Student: The target is a bacterial HEPN domain-containing protein.

Target sequence: MPRPVRTKPVSGPRVRAYAAKAQEYADAATDELDAGRFIAATSLSIHAGINAADAVCGARLGQRAAGEDHDQVLALLREAGPDGVKVERELRRLLPLKTTTEYEPDDVAVGVARKAVERATRCVTVARAVAATVS

Starting minibinder sequence: MSEEERARRAERLRQLAELLEILAELADAKPKLIERKARTDAAGGNTEGPNGIDDEDFKEQMASIEENSATTLQDFLDILKKL

Predicted complex (target, then binder):
């Protein structure tokens, strides 16, 4: 019996668009990390990971998780084959940072921000490679 | 060659170009990661700071580079065969 995840369809051109958006966020996150703006670098990394997930789910399943329930995105990624598993592993580590980074003024340590950018970059590499193979 | 065949060939070439760009990025990332680890080791294993990298992080990043290089190369070769 499947555990339904509420989803929306994703076309091939939209897969490529999600991958491009993910790359834009990851590039910006890298710039912010280099500038010492660790809160911004971490927040942008999270956005990159989410868009990479939508690209991979779109490419592999033809659909993406609807809404903002992060557990549903992770569940859908686990169904998207090996590429989905790669992204799920990274995104699972990024998402817990969202509340602190976006709603609390506390500093983000350089090590936390650096790891976030590195995880986002790995998600984007997978998403770009997958999107490149989609017509 | 028909316009449809020309369009398919152009699309395959676009796909190859994108995959090659990714492969080049991965190839560049590997020696940079090795050098970063060497600098951390020379600093007595100090992983603090923007360029520090511990053993677990190094293993994770190297495995990712190697795995993604292999799968991206296979995709490249598969598309190249259709050209």
């Amino acid at each position: 019996m499947p555990r339904p995840v509420r989803t929306k369809p994703v076309s091939g051109p939209r897969v490529r668009a999600y991958a491009a958006k993910a790359q834009e966020y990851a590039d910006a996150a890298t710039d912010e990390l280099d500038a010492g703006r660790f809160i911004a670098a971490t927040s942008l990394s999270i956005h990159a990971g989410i868009n990479a997930a939508d690209a991979v789910c779109g490419a592999r399943l033809g659909q993406r998780a609807a809404g903002e329930d992060h557990d549903q995105v992770l569940a859908l990624l686990r169904e998207a084959g090996p590429d989905g598993v790669k992204v799920e592993r990274e995104l699972r580590r990024l998402l817990p940072l969202k509340t602190t980074t976006e709603y609390e003024p506390d500093d983000v340590a350089v090590g936390v921000a650096r790891k976030a950018v590195e995880r986002a970059t790995r998600c984007v590499t997978v998403a770009r490679a997958v999107a490149a193979t989609v017509s | 060659m028909s316009e449809e065949e020309r369009a398919r060939r152009a699309e395959r070439l676009r796909q190859l170009a994108e995959l090659l760009e990714i492969l080049a990025e991965l190839a560049d990332a590997k020696p940079k990661l090795i050098e970063r680890k060497a600098r951390t080791d020379a600093a007595g294993g100090n992983t603090e700071g923007p360029n520090g990298i511990d053993d677990e992080d190094f293993k994770e990043q190297m495995a990712s580079i190697e795995e993604n290089s292999a799968t991206t190369l296979q995709d490249f070769l598969d598309i190249l065969k259709k050209l």

All structures and binding outcomes here are computed predictions, with no measurements behind them.

Would the E18R/D57S design be preferred over the starting binder for engaging the target?

Tutor: Yes, it is predicted to bind better. In the binder's first helix, E18 rests against target A132; R18 keeps that contact, hydrogen-bonds to the A132 backbone and lies against target R16 despite their like charges. In the second helix, S57 trades a salt bridge with target K115 for hydrogen bonds to K115 and E118, while binder loop residue D54 takes over the bridge. Either replacement could be responsible, and both enter the running best.

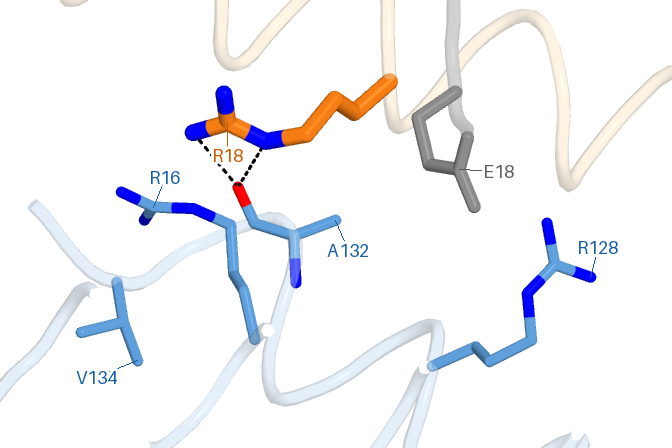
E18R beside target R16, R128, A132 and V134, with the old side chain gray, the new one orange and target residues blue. The close-ups each come from a single predicted structure, whose polar contacts are dashed; a bond that most other predictions lack is treated as absent in the text.

Student: Is Q15Y/R36K/G52E/T72L predicted to improve on the running best?

Tutor: No, it is a large predicted step backward, with no reliable bound arrangement. In the running best, binder Q15 hydrogen-bonds to the backbone of target T133, R36 pairs with target E118, the G52 backbone bonds to target R114, and T72 grazes target A129. Disturbing those polar contacts may be costly, but no single replacement can be blamed.

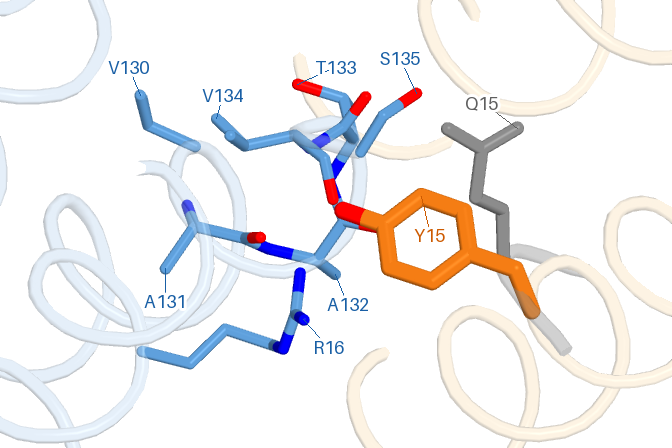
Q15Y overlaid on the earlier design's pose, near target R16 and V130 through S135.

Student: True or false: E11K/R36V would boost the binder's affinity for the target.

Tutor: False; predicted affinity falls sharply. Binder E11 sits against target S135, whereas K11 finds no steady partner. Valine cannot preserve binder R36's salt bridge to target E118, and the binder settles differently, with V36 against target Y25, A28 and L44. The lost bridge may have helped orient it.

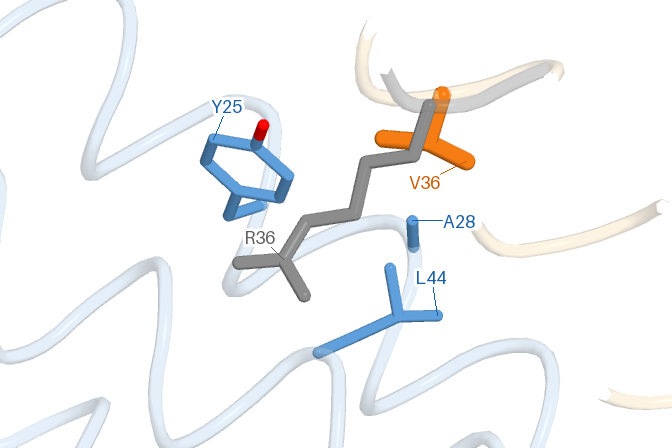
R36V near target Y25, A28 and L44, with the old binder overlaid on the new pose.

Student: Evaluate the effect of Q15F/N68V on affinity.

Tutor: Predicted affinity decreases greatly, and the binder cannot be placed with confidence. Phenylalanine lacks the amide with which binder Q15 bonds to the backbone of target T133. Valine puts a branched, nonpolar group where N68, in the second helix, meets target T125. Either could be the problem.

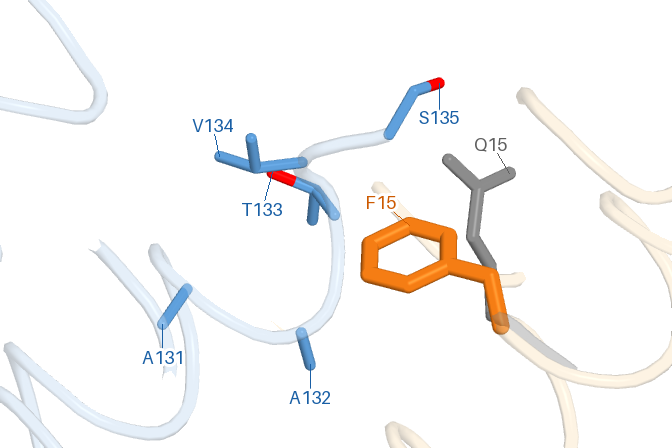
Q15F overlaid on the earlier design's pose, beside target A131 through S135.

Student: Classify R18A/E48D/Q61A/N68D as affinity-enhancing, affinity-reducing or neutral.

Tutor: Strongly affinity-reducing in the prediction, with no dependable pose. The alanines remove binder R18's reach to target R16 and A132, and Q61's hydrogen bond to target R122. N68D adds a charge beside target T125, while loop residue E48 only brushes target V110 and R114 to begin with. Their effects cannot be separated here.

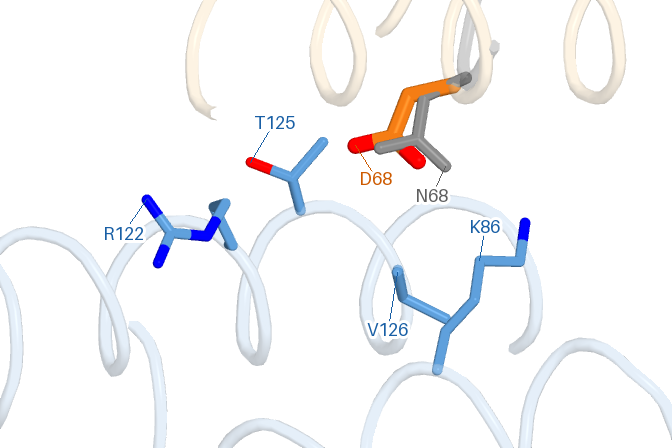
N68D overlaid on the earlier design's pose, near target K86, R122, T125 and V126.

Student: Say we put E11Q/E25Y into the binder. Gain, loss or no real change in binding?

Tutor: A predicted loss. Binder Q11 stays against target S135 and adds a hydrogen bond to its backbone. However, E25's salt bridge with target R128 gives way to a tyrosine that merely skims target T121, T125 and R128. The charge pair seems worth more than the added hydrogen bond.

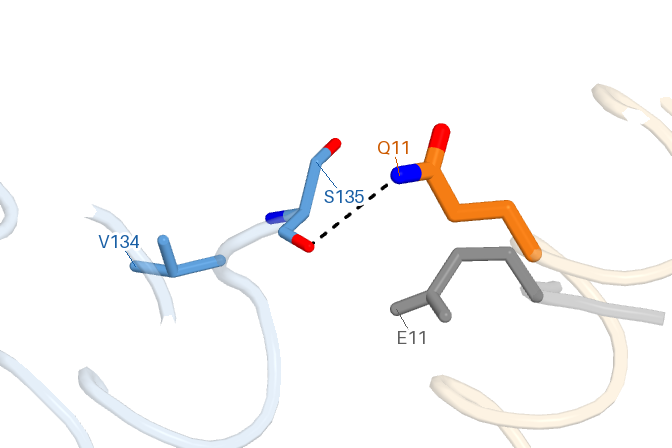
E11Q beside target V134 and S135.

Student: Would I22E/E25Y/L26S/N68S be preferred over the running best?

Tutor: No, the running best is predicted to bind far better, and this design has no trustworthy placement. Binder I22, which nestles against target R128 and A129, becomes charged, and E25 loses the charge that pairs with R128. The serines shorten binder L26 and N68, both near target T125. Nonpolar contact and charge pairing probably suffer together.

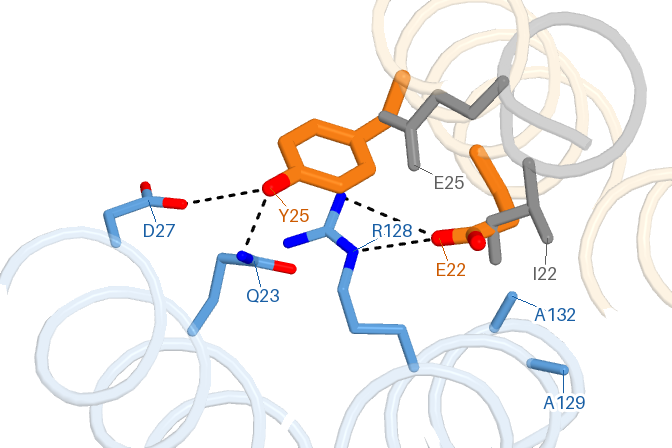
I22E and E25Y with target Q23, D27, R128, A129 and A132.

Student: Is E60K/Q61N expected to be an improvement on the running best?

Tutor: No, the two are predicted to be roughly equal. In the second helix, K60 gives up E60's salt bridge to target R122, though it still lies against that residue, and it approaches the like charge of target R119. The shorter N61 retains Q61's hydrogen bond to R122. That bridge appears dispensable in this combination, and the running best stands.

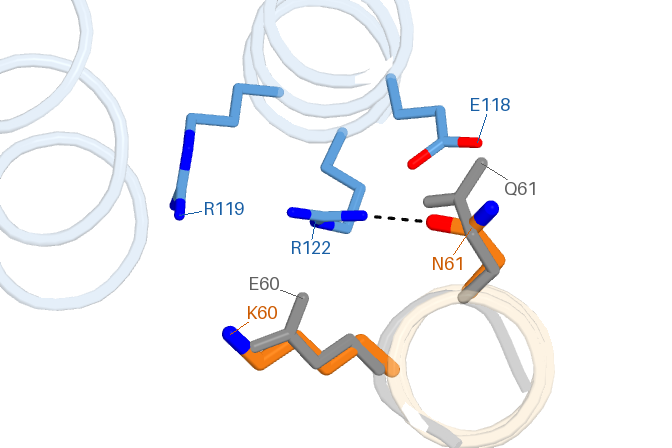
Q61N and E60K near target E118, R119 and R122.

Student: True or false: E21R/E25T/E48L/D75N would raise affinity.

Tutor: False; computed affinity drops steeply, and no convincing complex emerges. Beforehand, binder E21 has no steady contact, E48 grazes target V110 and R114, E25 pairs with target R128, and D75 touches target T133. Every replacement removes a negative charge, which plausibly suits this arginine-rich surface poorly.

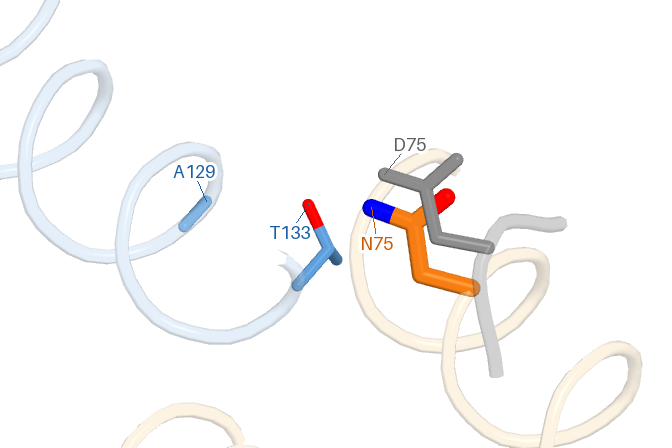
D75N with target A129 and T133.

Student: How does Q15I/I53M affect affinity for the target?

Tutor: Predicted affinity decreases greatly, leaving the pose uncertain. Isoleucine cannot make binder Q15's side-chain hydrogen bond to target T133, while loop residue I53 has only a glancing contact with target E118. Suspicion again falls on position 15, although methionine could also disturb the loop.

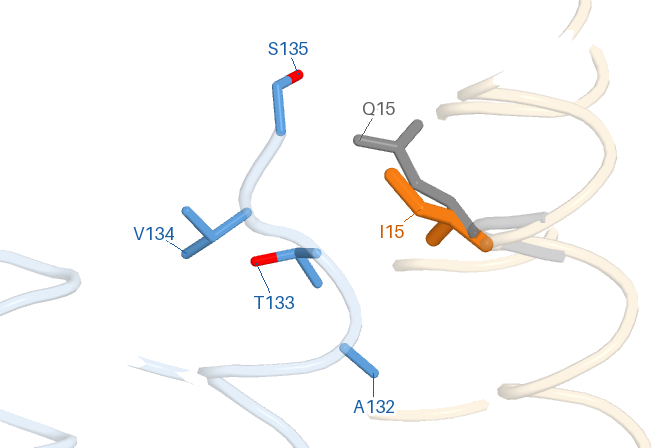
Q15I overlaid on the earlier design's pose, beside target A132 through S135.

Student: Is I22E/G52I/I53P/E67D affinity-enhancing, affinity-reducing or neutral?

Tutor: It is predicted to be strongly affinity-reducing, with no reliable pose to inspect. I22E puts a charge where the binder has nonpolar contact with target R128 and A129, and E67D shortens the salt-bridge partner of target K86. Isoleucine and proline restrict the binder's backbone, so they might distort the loop where G52 bonds to target R114.

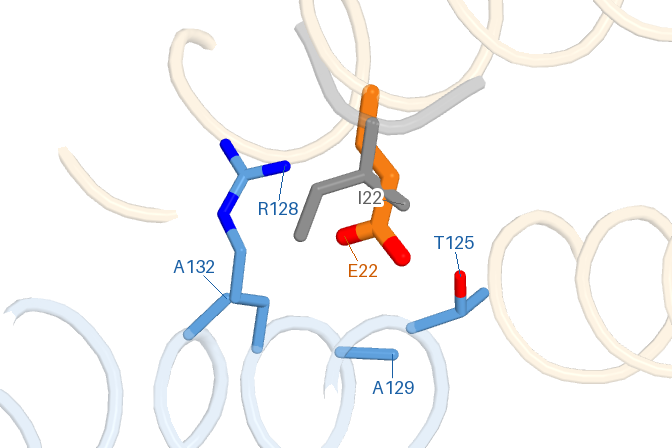
I22E overlaid on the earlier design's pose, near target T125, R128, A129 and A132.

Student: Say we introduce G49T/G52A. Gain, loss or no real change?

Tutor: A predicted gain. Both binder loop positions hydrogen-bond to target R114 through their backbones before and after, so the contacts do not explain it. Replacing flexible glycines may help the loop hold its binding shape. The running best now carries G49T/G52A along with E18R/D57S.

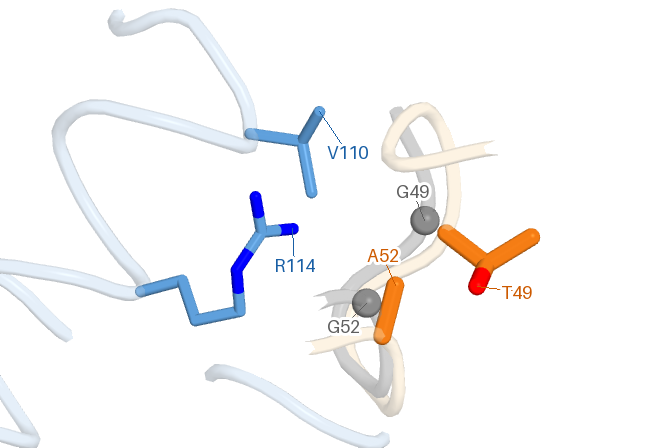
G49T and G52A near target V110 and R114.

Student: Would I22M/T49E engage the target better than the running best?

Tutor: No, the running best is expected to bind better. Binder M22 still meets target R128 and A129, and E49 keeps the backbone bond to target R114. The losses lie elsewhere: binder P50 leaves target V110, and binder Q61 loses its hold on target R122. That suggests a shift in fit, which either replacement could cause.

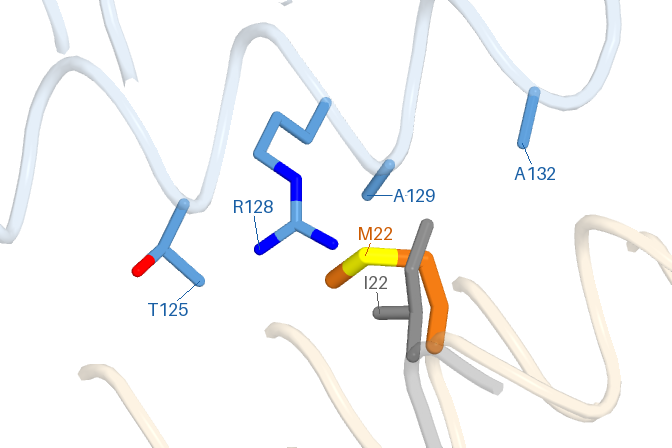
I22M beside target T125, R128, A129 and A132.

Student: Is E11T/E48D predicted to be an improvement?

Tutor: No, it comes out roughly equal. Binder T11 touches target S135 as E11 does, and D48, like E48, hardly reaches target V110. Binder Q61 loses some contact with target R122 at no evident cost. These peripheral positions seem to tolerate this pair, but neither replacement is kept.

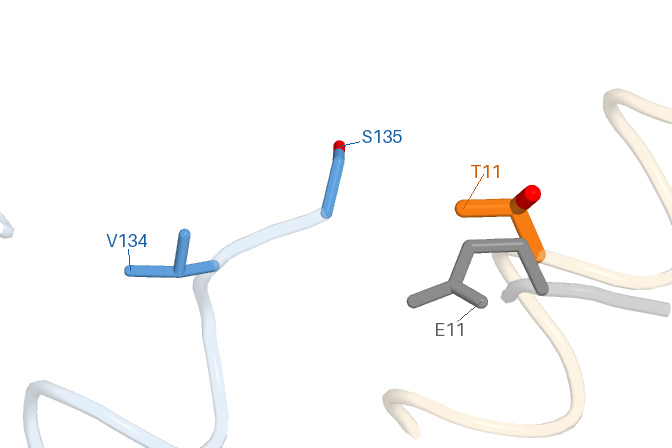
E11T beside target V134 and S135.

Student: True or false: R18M/I22V/S57L/E67W would boost affinity.

Tutor: False; modelled affinity goes far down. Binder M18 still touches target R16 and A132, and V22 still meets target R128 and A129, but R18's hydrogen bonds to the target backbone disappear. L57 lies against target R114 and E118 without serine's hydrogen bonds, and W67 against target P82 and K86 without glutamate's salt bridge. Binder D54 also loses its bridge to target K115. Nonpolar contact apparently fails to compensate.

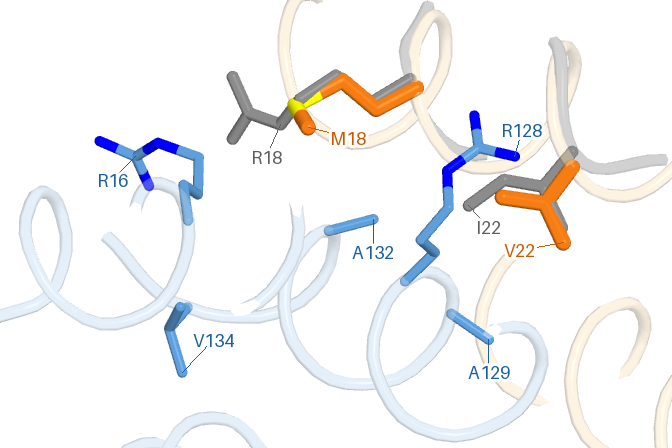
R18M and I22V near target R16, R128, A129, A132 and V134.

Student: Evaluate what S57T/E60Q does to affinity.

Tutor: Predicted affinity decreases greatly. Binder S57 hydrogen-bonds to target K115 and E118, whereas T57 scarcely reaches them. Q60 loses the salt bridge to target R122, and binder D54 loses its bridge to K115. Since E60K/Q61N is tolerated, I suspect the branched threonine and the disruption around K115, though this design does not isolate them.

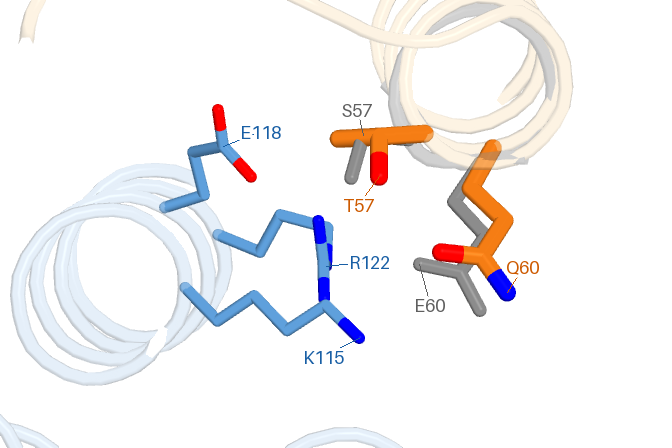
S57T and E60Q near target K115, E118 and R122.

Student: How would you classify Q15T/R36N: enhancing, reducing or neutral?

Tutor: Affinity-reducing, by prediction. Binder T15 only grazes target A132 and T133, lacking Q15's hydrogen bond, and N36 has no steady contact in place of R36's bridge to target E118. Other first-helix contacts slip too, including binder I22 against target A129. Both new side chains may be too short, and asparagine also lacks the charge.

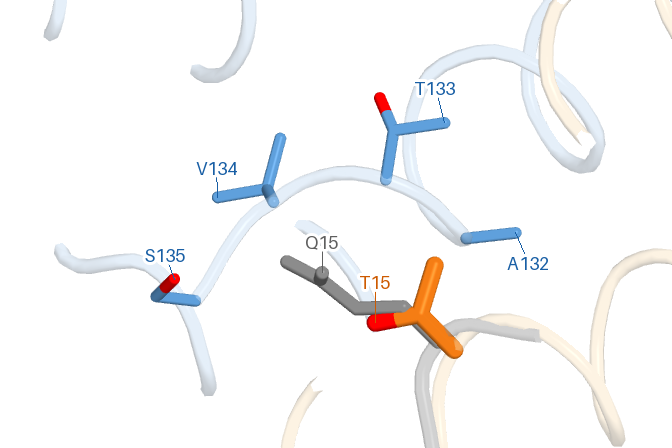
Q15T beside target A132 through S135.

Student: Suppose the binder carries E11D/R18H. Gain, loss or no real change?

Tutor: A large predicted loss, with no credible bound position. Aspartate shortens the binder side chain that touches target S135. Histidine puts a mostly neutral ring where binder R18 lies against target R16 and bonds to the backbones of target A132 and V134. The ring may fit poorly, but the cause remains unclear.

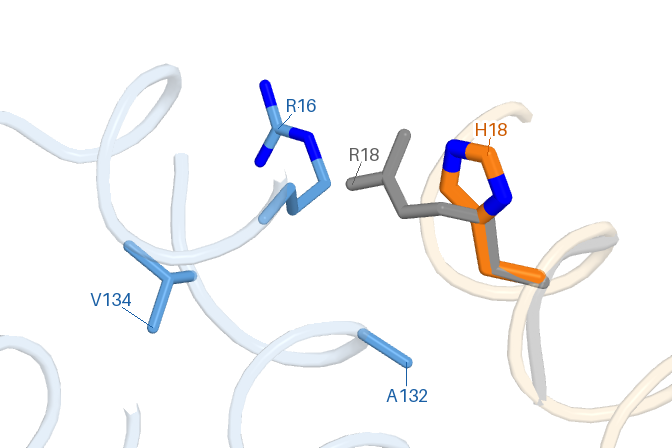
R18H overlaid on the earlier design's pose, near target R16, A132 and V134.

Student: Would R18A/E48D/T49W/Q61N be preferred over the running best?

Tutor: Yes, it is predicted to bind better. Binder A18 gives up arginine's hydrogen bonds and only brushes target A132, but binder R14 now lies against target R16 and bonds to the backbone of target V134. N61 keeps the hydrogen bond to target R122 and adds one to E118, although binder S57 loses its bonds to target K115 and E118. In the loop, W49 retains the backbone bond to target R114, and D48 stays at the fringe of target V110. The new R14 and N61 contacts may outweigh the losses, but no replacement earns the credit alone. All four are carried forward.

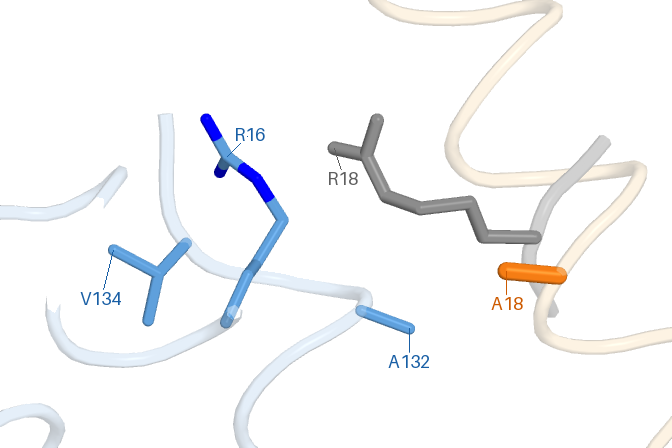
R18A near target R16, A132 and V134.

Student: Which design is best overall?

Tutor: This last one, which differs from the start by E18A/E48D/G49W/G52A/D57S/Q61N. It is predicted to bind far better than the starting binder, and its interface is modelled with confidence.

Final sequence: MSEEERARRAERLRQLAALLEILAELADAKPKLIERKARTDAAGGNTDWPNAIDDESFKENMASIEENSATTLQDFLDILKKL

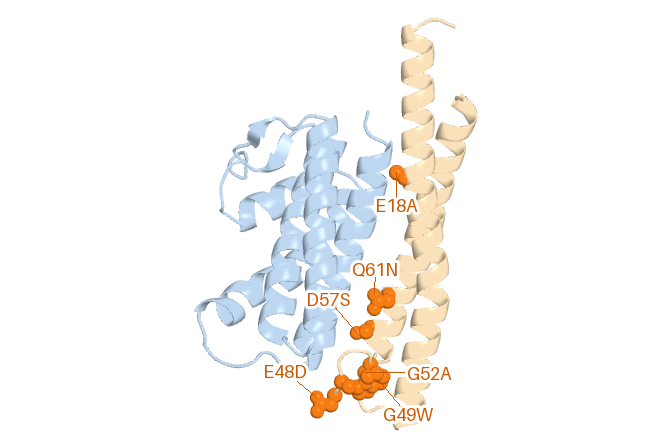
The whole final complex, with the target pale blue, the binder pale orange and side chains that differ from the start as orange spheres.

Student: What does this target want from a binder?

Tutor: The predictions favor well-placed polar contacts around a modest nonpolar patch, though replacements always come in groups, so each position's role is inferred. In the binder's first helix, they favor glutamine at 15 for the backbone of target T133, nonpolar L19 and I22 against target A132, A129 and R128, glutamate at 25 for R128, and arginine at 36 for target E118. Position 18 can be small, at least when binder R14 reaches the target backbone instead.

In the loop, they favor backbone hydrogen bonds from binder 47, 49 and 52 to target R114, with threonine or tryptophan at 49 and a small alanine at 52. Binder P50 fits against target L33, F38 and V110, and binder D54 pairs with target K115. In the second helix, they favor serine at 57, an amide at 61 for target E118 and R122, glutamate at 67 for target K86, and asparagine at 68 against target T125. Binder positions 11, 48 and 60 tolerate some changes.

The predictions disfavor designs that replace binder Q15 or R36, put a charge at 22, remove the acid at 25, or add larger side chains at 52 or 57. They also argue against trading the polar contacts wholesale for nonpolar bulk.